# Reading a Binder Interface, One Mutation at a Time

Target, a C-type lysozyme inhibitor domain-containing protein from Cyanophyceae: MRKSIIKKILPAFLFSAILPMTLIQESASAGEAFCVIKGAYNEILFRDQCIFEQFGGNGSFSIWAKSGLIANRESISVYIVQPGIAEVRGLTTAGINSRWGEAKRSNSDRACWVGEDFTICAY

Starting binder, a 75-residue helical minibinder: QSLAGLSPSERREFRRFARRFRRLAKELLRKIERGDEKAIPVFLVTLRFLRRYSPRAAAEVLAEYFRIQDAQARQ

The site on the target is mostly strand surface. Its middle is nonpolar and aromatic, with Ile51, Trp64, Tyr79 and Leu91, and Phe55 sits in a nearby loop. Charges surround it: Glu53 and Glu74 are acidic, Arg89 and Arg99 basic.

The binder meets this surface with helices 2 and 3. From helix 2, Leu44 packs against target Leu91, Ala94 and Gly95, while Arg48 and Arg51 form salt bridges with Glu74. From helix 3, Pro55, Ala58, Ala59, Leu62, Ala63, Tyr65 and Phe66 supply most of the packing, Arg56 pairs with Glu53, and Asp70 pairs with Arg89 and Arg99.

All the structures and binding effects described here come from a prediction model; none was measured in a laboratory. Each step mutates the reference, meaning the best design so far, and a mutation is kept only if predicted binding improves.

## Step 1: Arg51His + Pro55Arg

Q: Does binding survive Arg51His + Pro55Arg intact?

A: No, it is predicted to weaken greatly, so the starting design remains the reference. Arg51 packs on target Trp64 and bridges to Glu74; Pro55 lies against Ile51, Glu53 and Trp64. With both replaced, the model finds no dependable placement for the binder. Histidine is shorter and usually uncharged, and arginine puts a charge where a compact nonpolar residue sat, so either could be responsible.

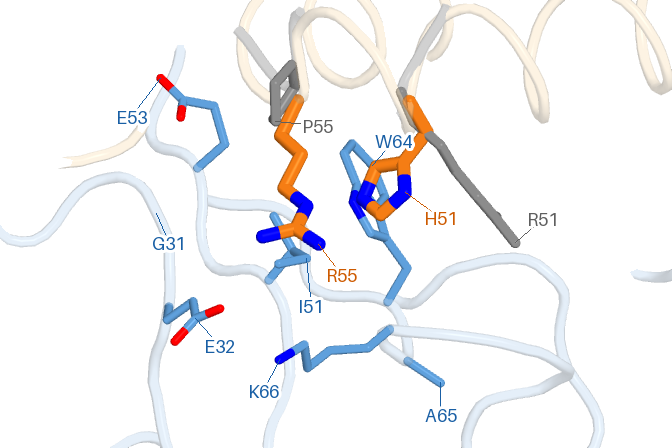
Arg51His + Pro55Arg laid onto the earlier design's pose, near target Ile51, Glu53 and Trp64, with the old side chains gray, the new ones orange and the target's blue. In every panel, a dashed line is a polar contact in that particular model; the discussion ignores those that don't recur across predictions.

## Step 2: Tyr65Met

Q: What's the verdict on Tyr65Met?

A: Unfavourable, with weaker predicted binding, and the reference stays put. Tyr65, on helix 3, packs on target Leu91 and Gly95 and hydrogen-bonds to the backbone of Gly95. Met65 keeps only a marginal contact with Gly95. The pose shifts, and Gln69 gains a hydrogen bond to the backbone of Asn97, which evidently doesn't compensate. Methionine is nonpolar but has no hydroxyl or aromatic ring, which probably explains the loss.

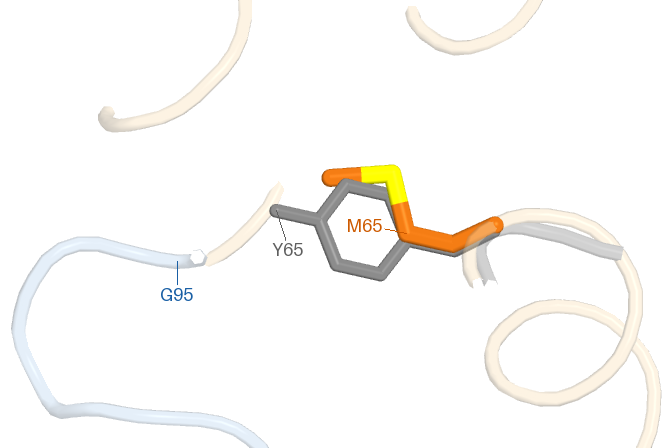
Tyr65Met beside target Gly95, with the old binder laid onto the new pose.

## Step 3: Ile40Asp + Leu44Gly

Q: Does Ile40Asp + Leu44Gly make this binder a better binder?

A: No, a much worse one by prediction, so nothing is carried forward. Leu44 packs on target Leu91, Ala94 and Gly95, while Ile40 only grazes Ala94. The double mutant has no reliable modelled pose. Glycine has no side chain to fill the space leucine leaves, a likely contributor, though the pair can't be separated here.

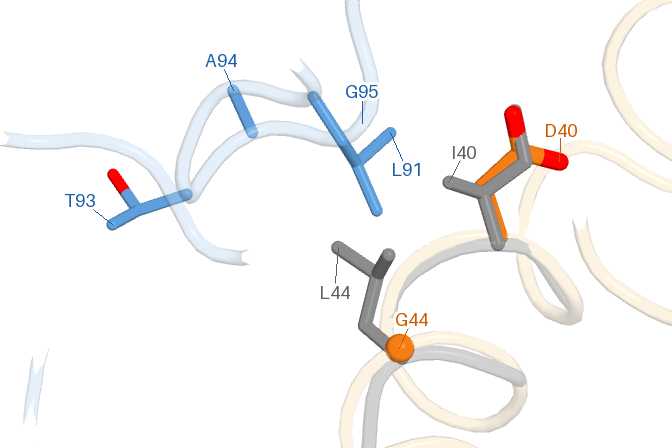
Ile40Asp + Leu44Gly laid onto the earlier design's pose, near target Leu91, Thr93, Ala94 and Gly95.

## Step 4: Arg56Glu + Ala58Leu

Q: Is Arg56Glu + Ala58Leu a neutral change as far as binding goes?

A: No, it's detrimental, with a large predicted loss, and the reference is unchanged. Arg56 forms a salt bridge with target Glu53; Glu56 sets a second negative charge beside it. Leu58 still packs on Trp64, as Ala58 does. The pose shifts, and Arg51 exchanges its bonds with Glu74 for packing on Ile51 and a hydrogen bond to the backbone of Gly68. Repulsion between like charges is a plausible cause, but the larger residue at 58 may share the blame.

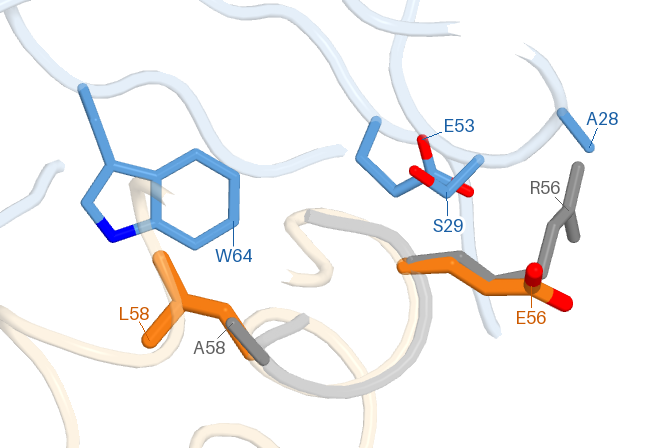
Arg56Glu + Ala58Leu near target Glu53 and Trp64, with the old binder laid onto the new pose.

## Step 5: Arg56Gly + Phe66Asp

Q: For binding to the target, is the Arg56Gly + Phe66Asp variant an upgrade or a downgrade?

A: An upgrade, by prediction, and it becomes the new reference. The contacts don't explain why. Gly56 gives up the salt bridge with target Glu53. Phe66 packs on Tyr79, Arg89, Leu91 and Asn97; Asp66 keeps only Tyr79 and Asn97, adding a hydrogen bond to Tyr79. The pose moves, and Pro55 loses Ile51 while Leu62 loses Leu91. Which mutation helps is still open.

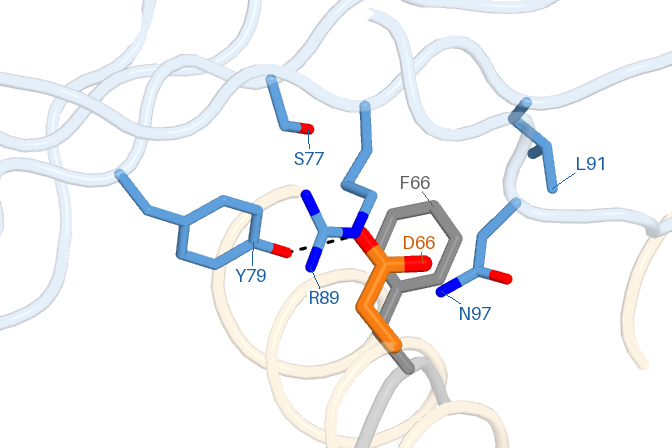
Phe66Asp near target Tyr79, Arg89, Leu91 and Asn97.

## Step 6: Asp66Asn + Asp70Ser

Q: Choose one label for Asp66Asn + Asp70Ser: beneficial, detrimental, or neutral.

A: Detrimental, and strongly so in the prediction; the step 5 design stays the reference. Asp66 hydrogen-bonds to target Tyr79, and Asp70 forms salt bridges with Arg89 and Arg99 plus a hydrogen bond to Asn97. The variant loses any trustworthy pose. Both mutations remove a negative charge near basic residues, which may be the problem.

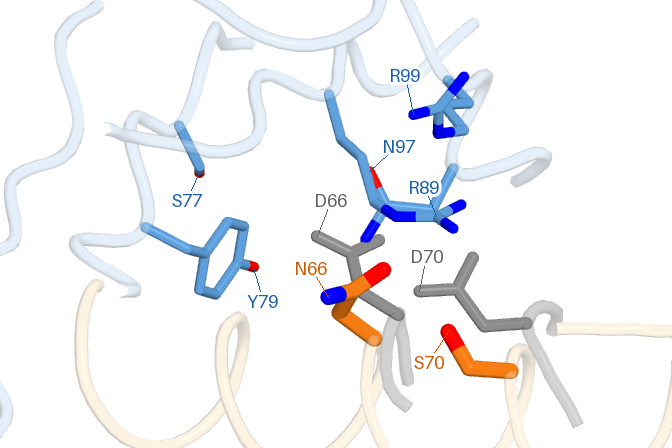
Asp66Asn + Asp70Ser near target Tyr79, Arg89, Asn97 and Arg99.

## Step 7: Pro55Arg + Asp70Ala

Q: Does binding survive Pro55Arg + Asp70Ala intact?

A: No, predicted binding drops sharply, and the reference holds. Pro55 packs on target Glu53 and Trp64, and Asp70 pairs with Arg89 and Arg99. No pose can be relied on once both change. Alanine can't form Asp70's salt bridges, a likely cost, but Pro55Arg is also present and the two effects remain tangled.

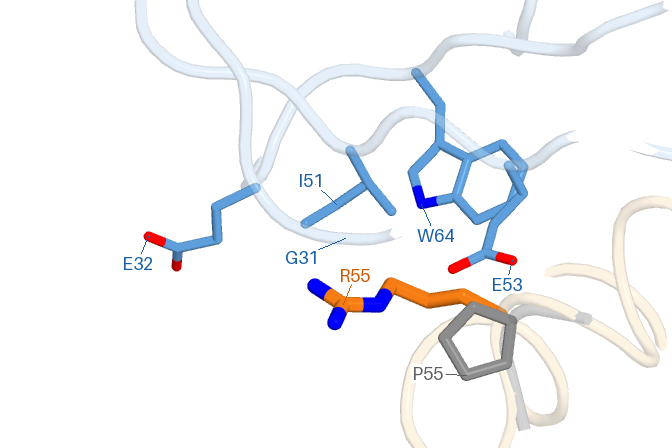
Pro55Arg laid onto the earlier design's pose, near target Ile51, Glu53 and Trp64.

## Step 8: Gln1Asp + Ala58Gln

Q: What's the verdict on Gln1Asp + Ala58Gln?

A: Unfavourable, with far weaker predicted binding and no change of reference. Gln1, in a loop, has no steady target contact, and Ala58 only brushes Trp64. Even so, the model can no longer place the binder with confidence. Glutamine is bulkier and more polar than alanine, which may suit a spot near Trp64 poorly, though the contacts alone don't settle it.

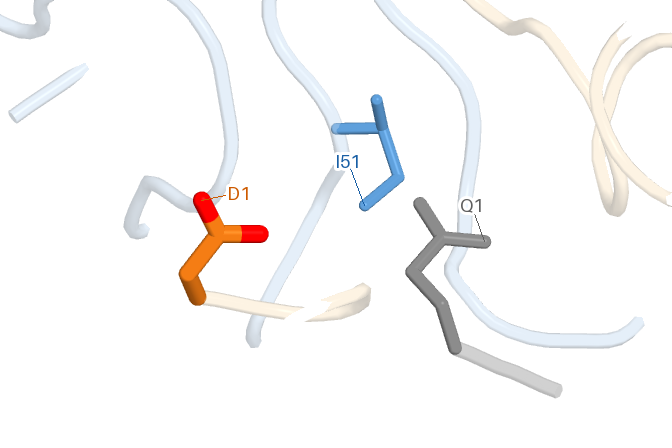
Gln1Asp laid onto the earlier design's pose, with target Ile51 drawn.

## Step 9: Asp66Phe

Q: Does Asp66Phe make this binder a better binder?

A: No, it's predicted to be about the same, so Asp66 stays in the reference. Phe66 regains packing on target Arg89 and Leu91 alongside Tyr79 and Asn97, and Leu62 packs on Leu91 again. The hydrogen bond to Tyr79 goes. More nonpolar contact seems to offset the lost polar one. This also suggests that step 5's gain doesn't depend on Asp66, which points towards Gly56.

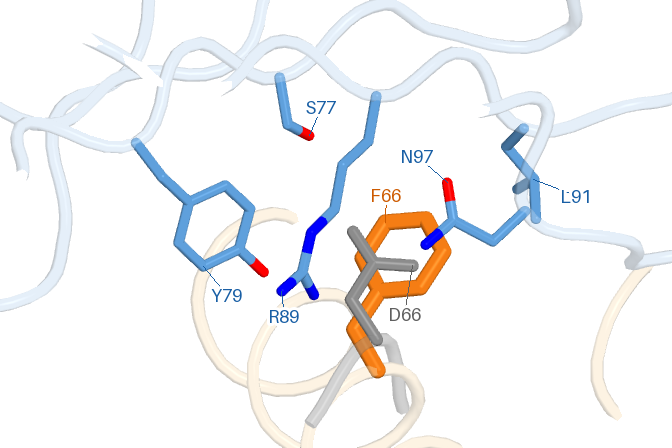
Asp66Phe near target Tyr79, Arg89, Leu91 and Asn97.

## Step 10: Ala59Asp

Q: Is Ala59Asp a neutral change as far as binding goes?

A: No, it's detrimental, by a wide predicted margin, and the reference is kept. Ala59 packs on target Phe55 from helix 3. With Asp59, no convincing pose remains. This is a single mutation, so the loss is its own: a charged group is probably a poor partner for an aromatic ring that alanine fits.

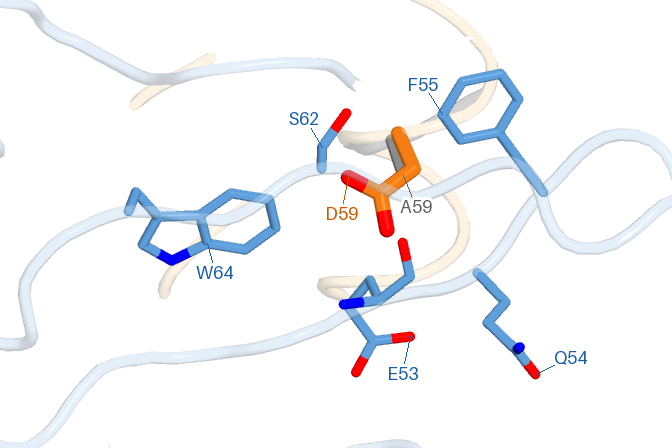
Ala59Asp laid onto the earlier design's pose, near target Phe55 and Trp64.

## Step 11: Asp66Asn

Q: For binding to the target, is the Asp66Asn variant an upgrade or a downgrade?

A: A downgrade, and a severe one in the prediction; Asp66 remains. Asp66 packs on target Tyr79 and Asn97 and hydrogen-bonds to Tyr79, whereas the Asn66 variant has no well-defined pose. Asparagine is nearly the same size but uncharged, so the missing charge may matter. It also shows that this mutation alone is enough to account for a failure like step 6's.

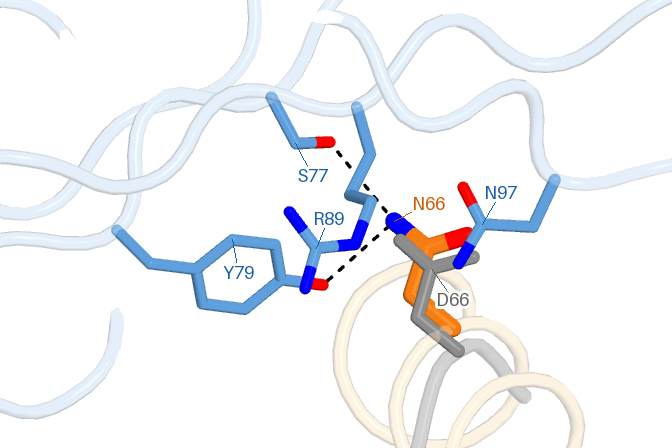
Asp66Asn near target Tyr79, Arg89 and Asn97.

## Step 12: Phe17Leu + Arg51Leu

Q: Choose one label for Phe17Leu + Arg51Leu: beneficial, detrimental, or neutral.

A: Beneficial, by prediction, and both mutations enter the reference. Residue 17, on helix 1, has no steady target contact before or after. Arg51 gives up its salt bridge with target Glu74, and Leu51 packs on Ile51 and Trp64 instead. The pose shifts: Leu47, Ala58 and Leu62 now pack on Trp64, while Pro55 leaves it. A nonpolar side chain plausibly suits this patch, though Phe17Leu's share is unknown.

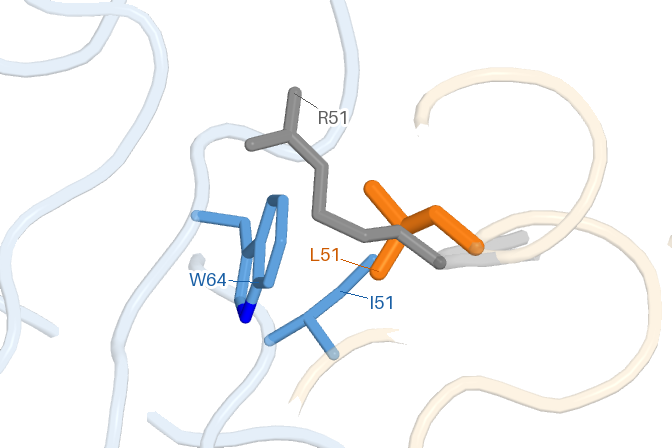
Arg51Leu near target Ile51 and Trp64, with the old binder laid onto the new pose.

## Step 13: Leu44Ile

Q: Does binding survive Leu44Ile intact?

A: No, it weakens greatly in the prediction, and Leu44 stays. Ile44 still packs on target Leu91 and Gly95, exactly as Leu44 does. Elsewhere the pose shifts, with Leu47 losing Trp64 and Asp66 losing its packing on Asn97. The two residues are equally nonpolar but differently shaped, so shape is the likelier issue.

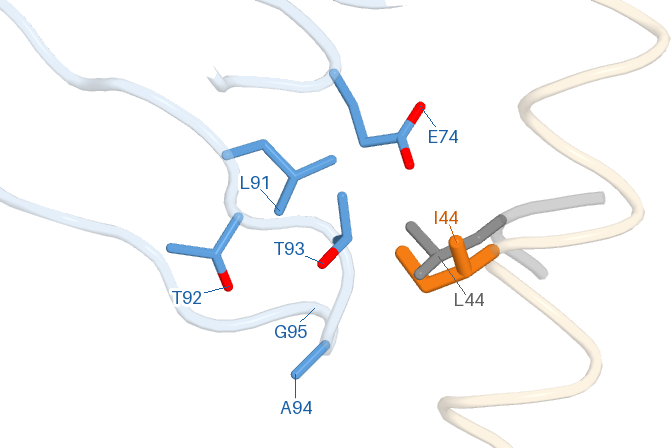
Leu44Ile near target Leu91, Ala94 and Gly95.

## Step 14: Gly56Asn + Ala58Ile

Q: What's the verdict on Gly56Asn + Ala58Ile?

A: Unfavourable, with much weaker predicted binding, so the reference stands. Gly56 hardly meets target Glu53, and Ala58 packs on Trp64. The mutant yields no pose worth trusting. Both replacements are larger, and crowding is a reasonable suspicion, but neither is tested alone.

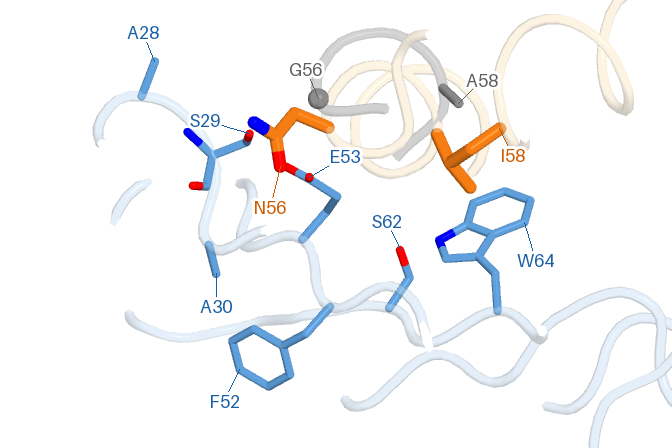
Gly56Asn + Ala58Ile laid onto the earlier design's pose, near target Glu53 and Trp64.

## Step 15: Pro55Arg + Asp66Glu

Q: Does Pro55Arg + Asp66Glu make this binder a better binder?

A: No, a far worse one, the model predicts, and neither mutation is kept. Pro55 packs on target Ile51 and Glu53; Asp66 hydrogen-bonds to Tyr79 and Asn97. The altered binder can't be placed reliably. Glutamate keeps the charge but is longer, and Arg55 is both bulky and charged, so the cause could lie at either position.

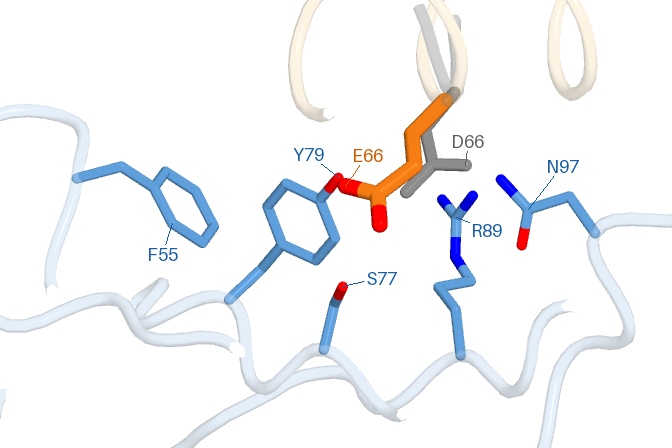
Asp66Glu laid onto the earlier design's pose, near target Tyr79, Arg89 and Asn97.

## Step 16: Asp66Phe

Q: Is Asp66Phe a neutral change as far as binding goes?

A: No, it's beneficial this time, by prediction, and Phe66 joins the reference. It packs on target Tyr79, Arg89, Leu91 and Asn97, and Leu44 gains Ala94. In exchange, the hydrogen bonds from Asp66 go, as do Leu47's packing on Trp64 and Gln69's bond to the backbone of Asn97. The broad aromatic contact probably outweighs these. The same mutation is neutral in step 9, so its value seems to depend on the surrounding design.

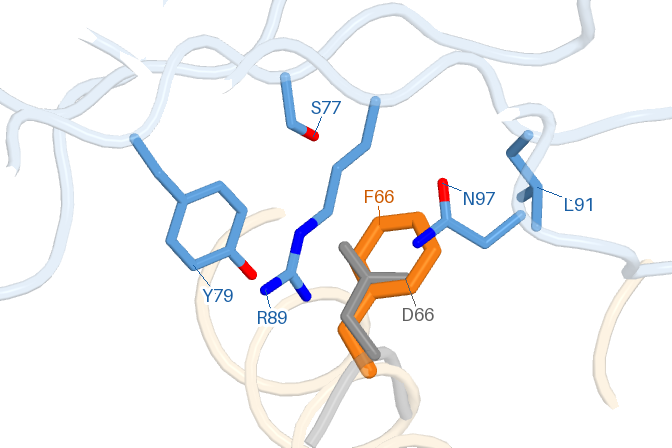
Asp66Phe near target Tyr79, Arg89, Leu91 and Asn97.

## Step 17: Phe14Tyr + Leu24Ile

Q: For binding to the target, is the Phe14Tyr + Leu24Ile variant an upgrade or a downgrade?

A: Neither; it's a sideways move in the prediction, and the reference is retained. Both positions are on helix 1, and neither has a steady target contact before or after. Similar side chains away from the interface would be expected to change little.

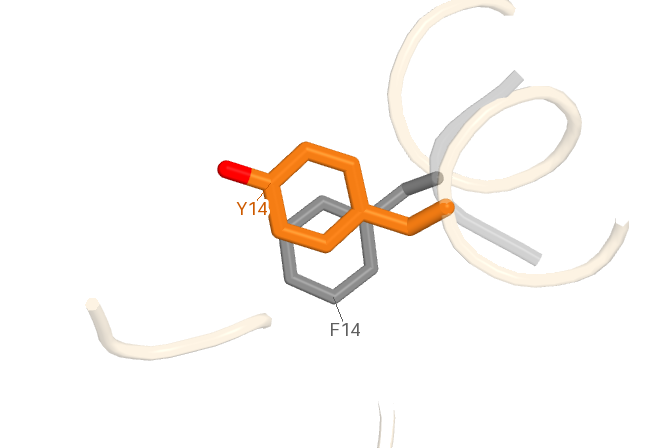
Phe14Tyr, with the old binder laid onto the new pose and no target residue close enough to draw.

## The final design

The best design is therefore the one from step 16. It differs from the start by Phe17Leu, Arg51Leu and Arg56Gly, and its predicted binding is far better.

Final binder: QSLAGLSPSERREFRRLARRFRRLAKELLRKIERGDEKAIPVFLVTLRFLLRYSPGAAAEVLAEYFRIQDAQARQ

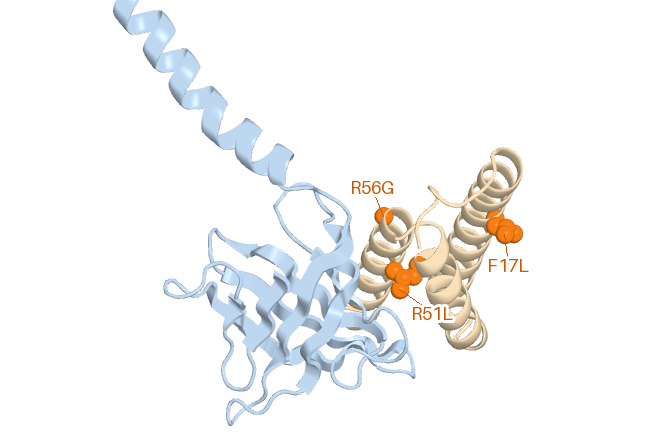
The whole final complex, with the target pale blue, the binder pale orange and the side chains that differ from the start as orange spheres.

## What this target wants from a binder

The predictions favor a nonpolar face on helices 2 and 3. Position 44 wants leucine specifically, since even isoleucine fails. Position 51 appears to prefer leucine against target Ile51 and Trp64, and Arg48 still pairs with Glu74. Position 65 wants tyrosine, for both its packing and its hydrogen bond to Gly95. Position 66 does best with phenylalanine; aspartate is workable, asparagine is not.

Position 59 should stay small and uncharged beside target Phe55. Keeping proline at 55, alanine at 58 and aspartate at 70 looks wise, although every change there was paired with another. Glycine at 56 seems helpful, while glutamate facing Glu53 is best avoided.

The wider lesson is that a salt bridge isn't always worth keeping: the final design lacks two that the start had, at positions 51 and 56, and is still predicted to bind better.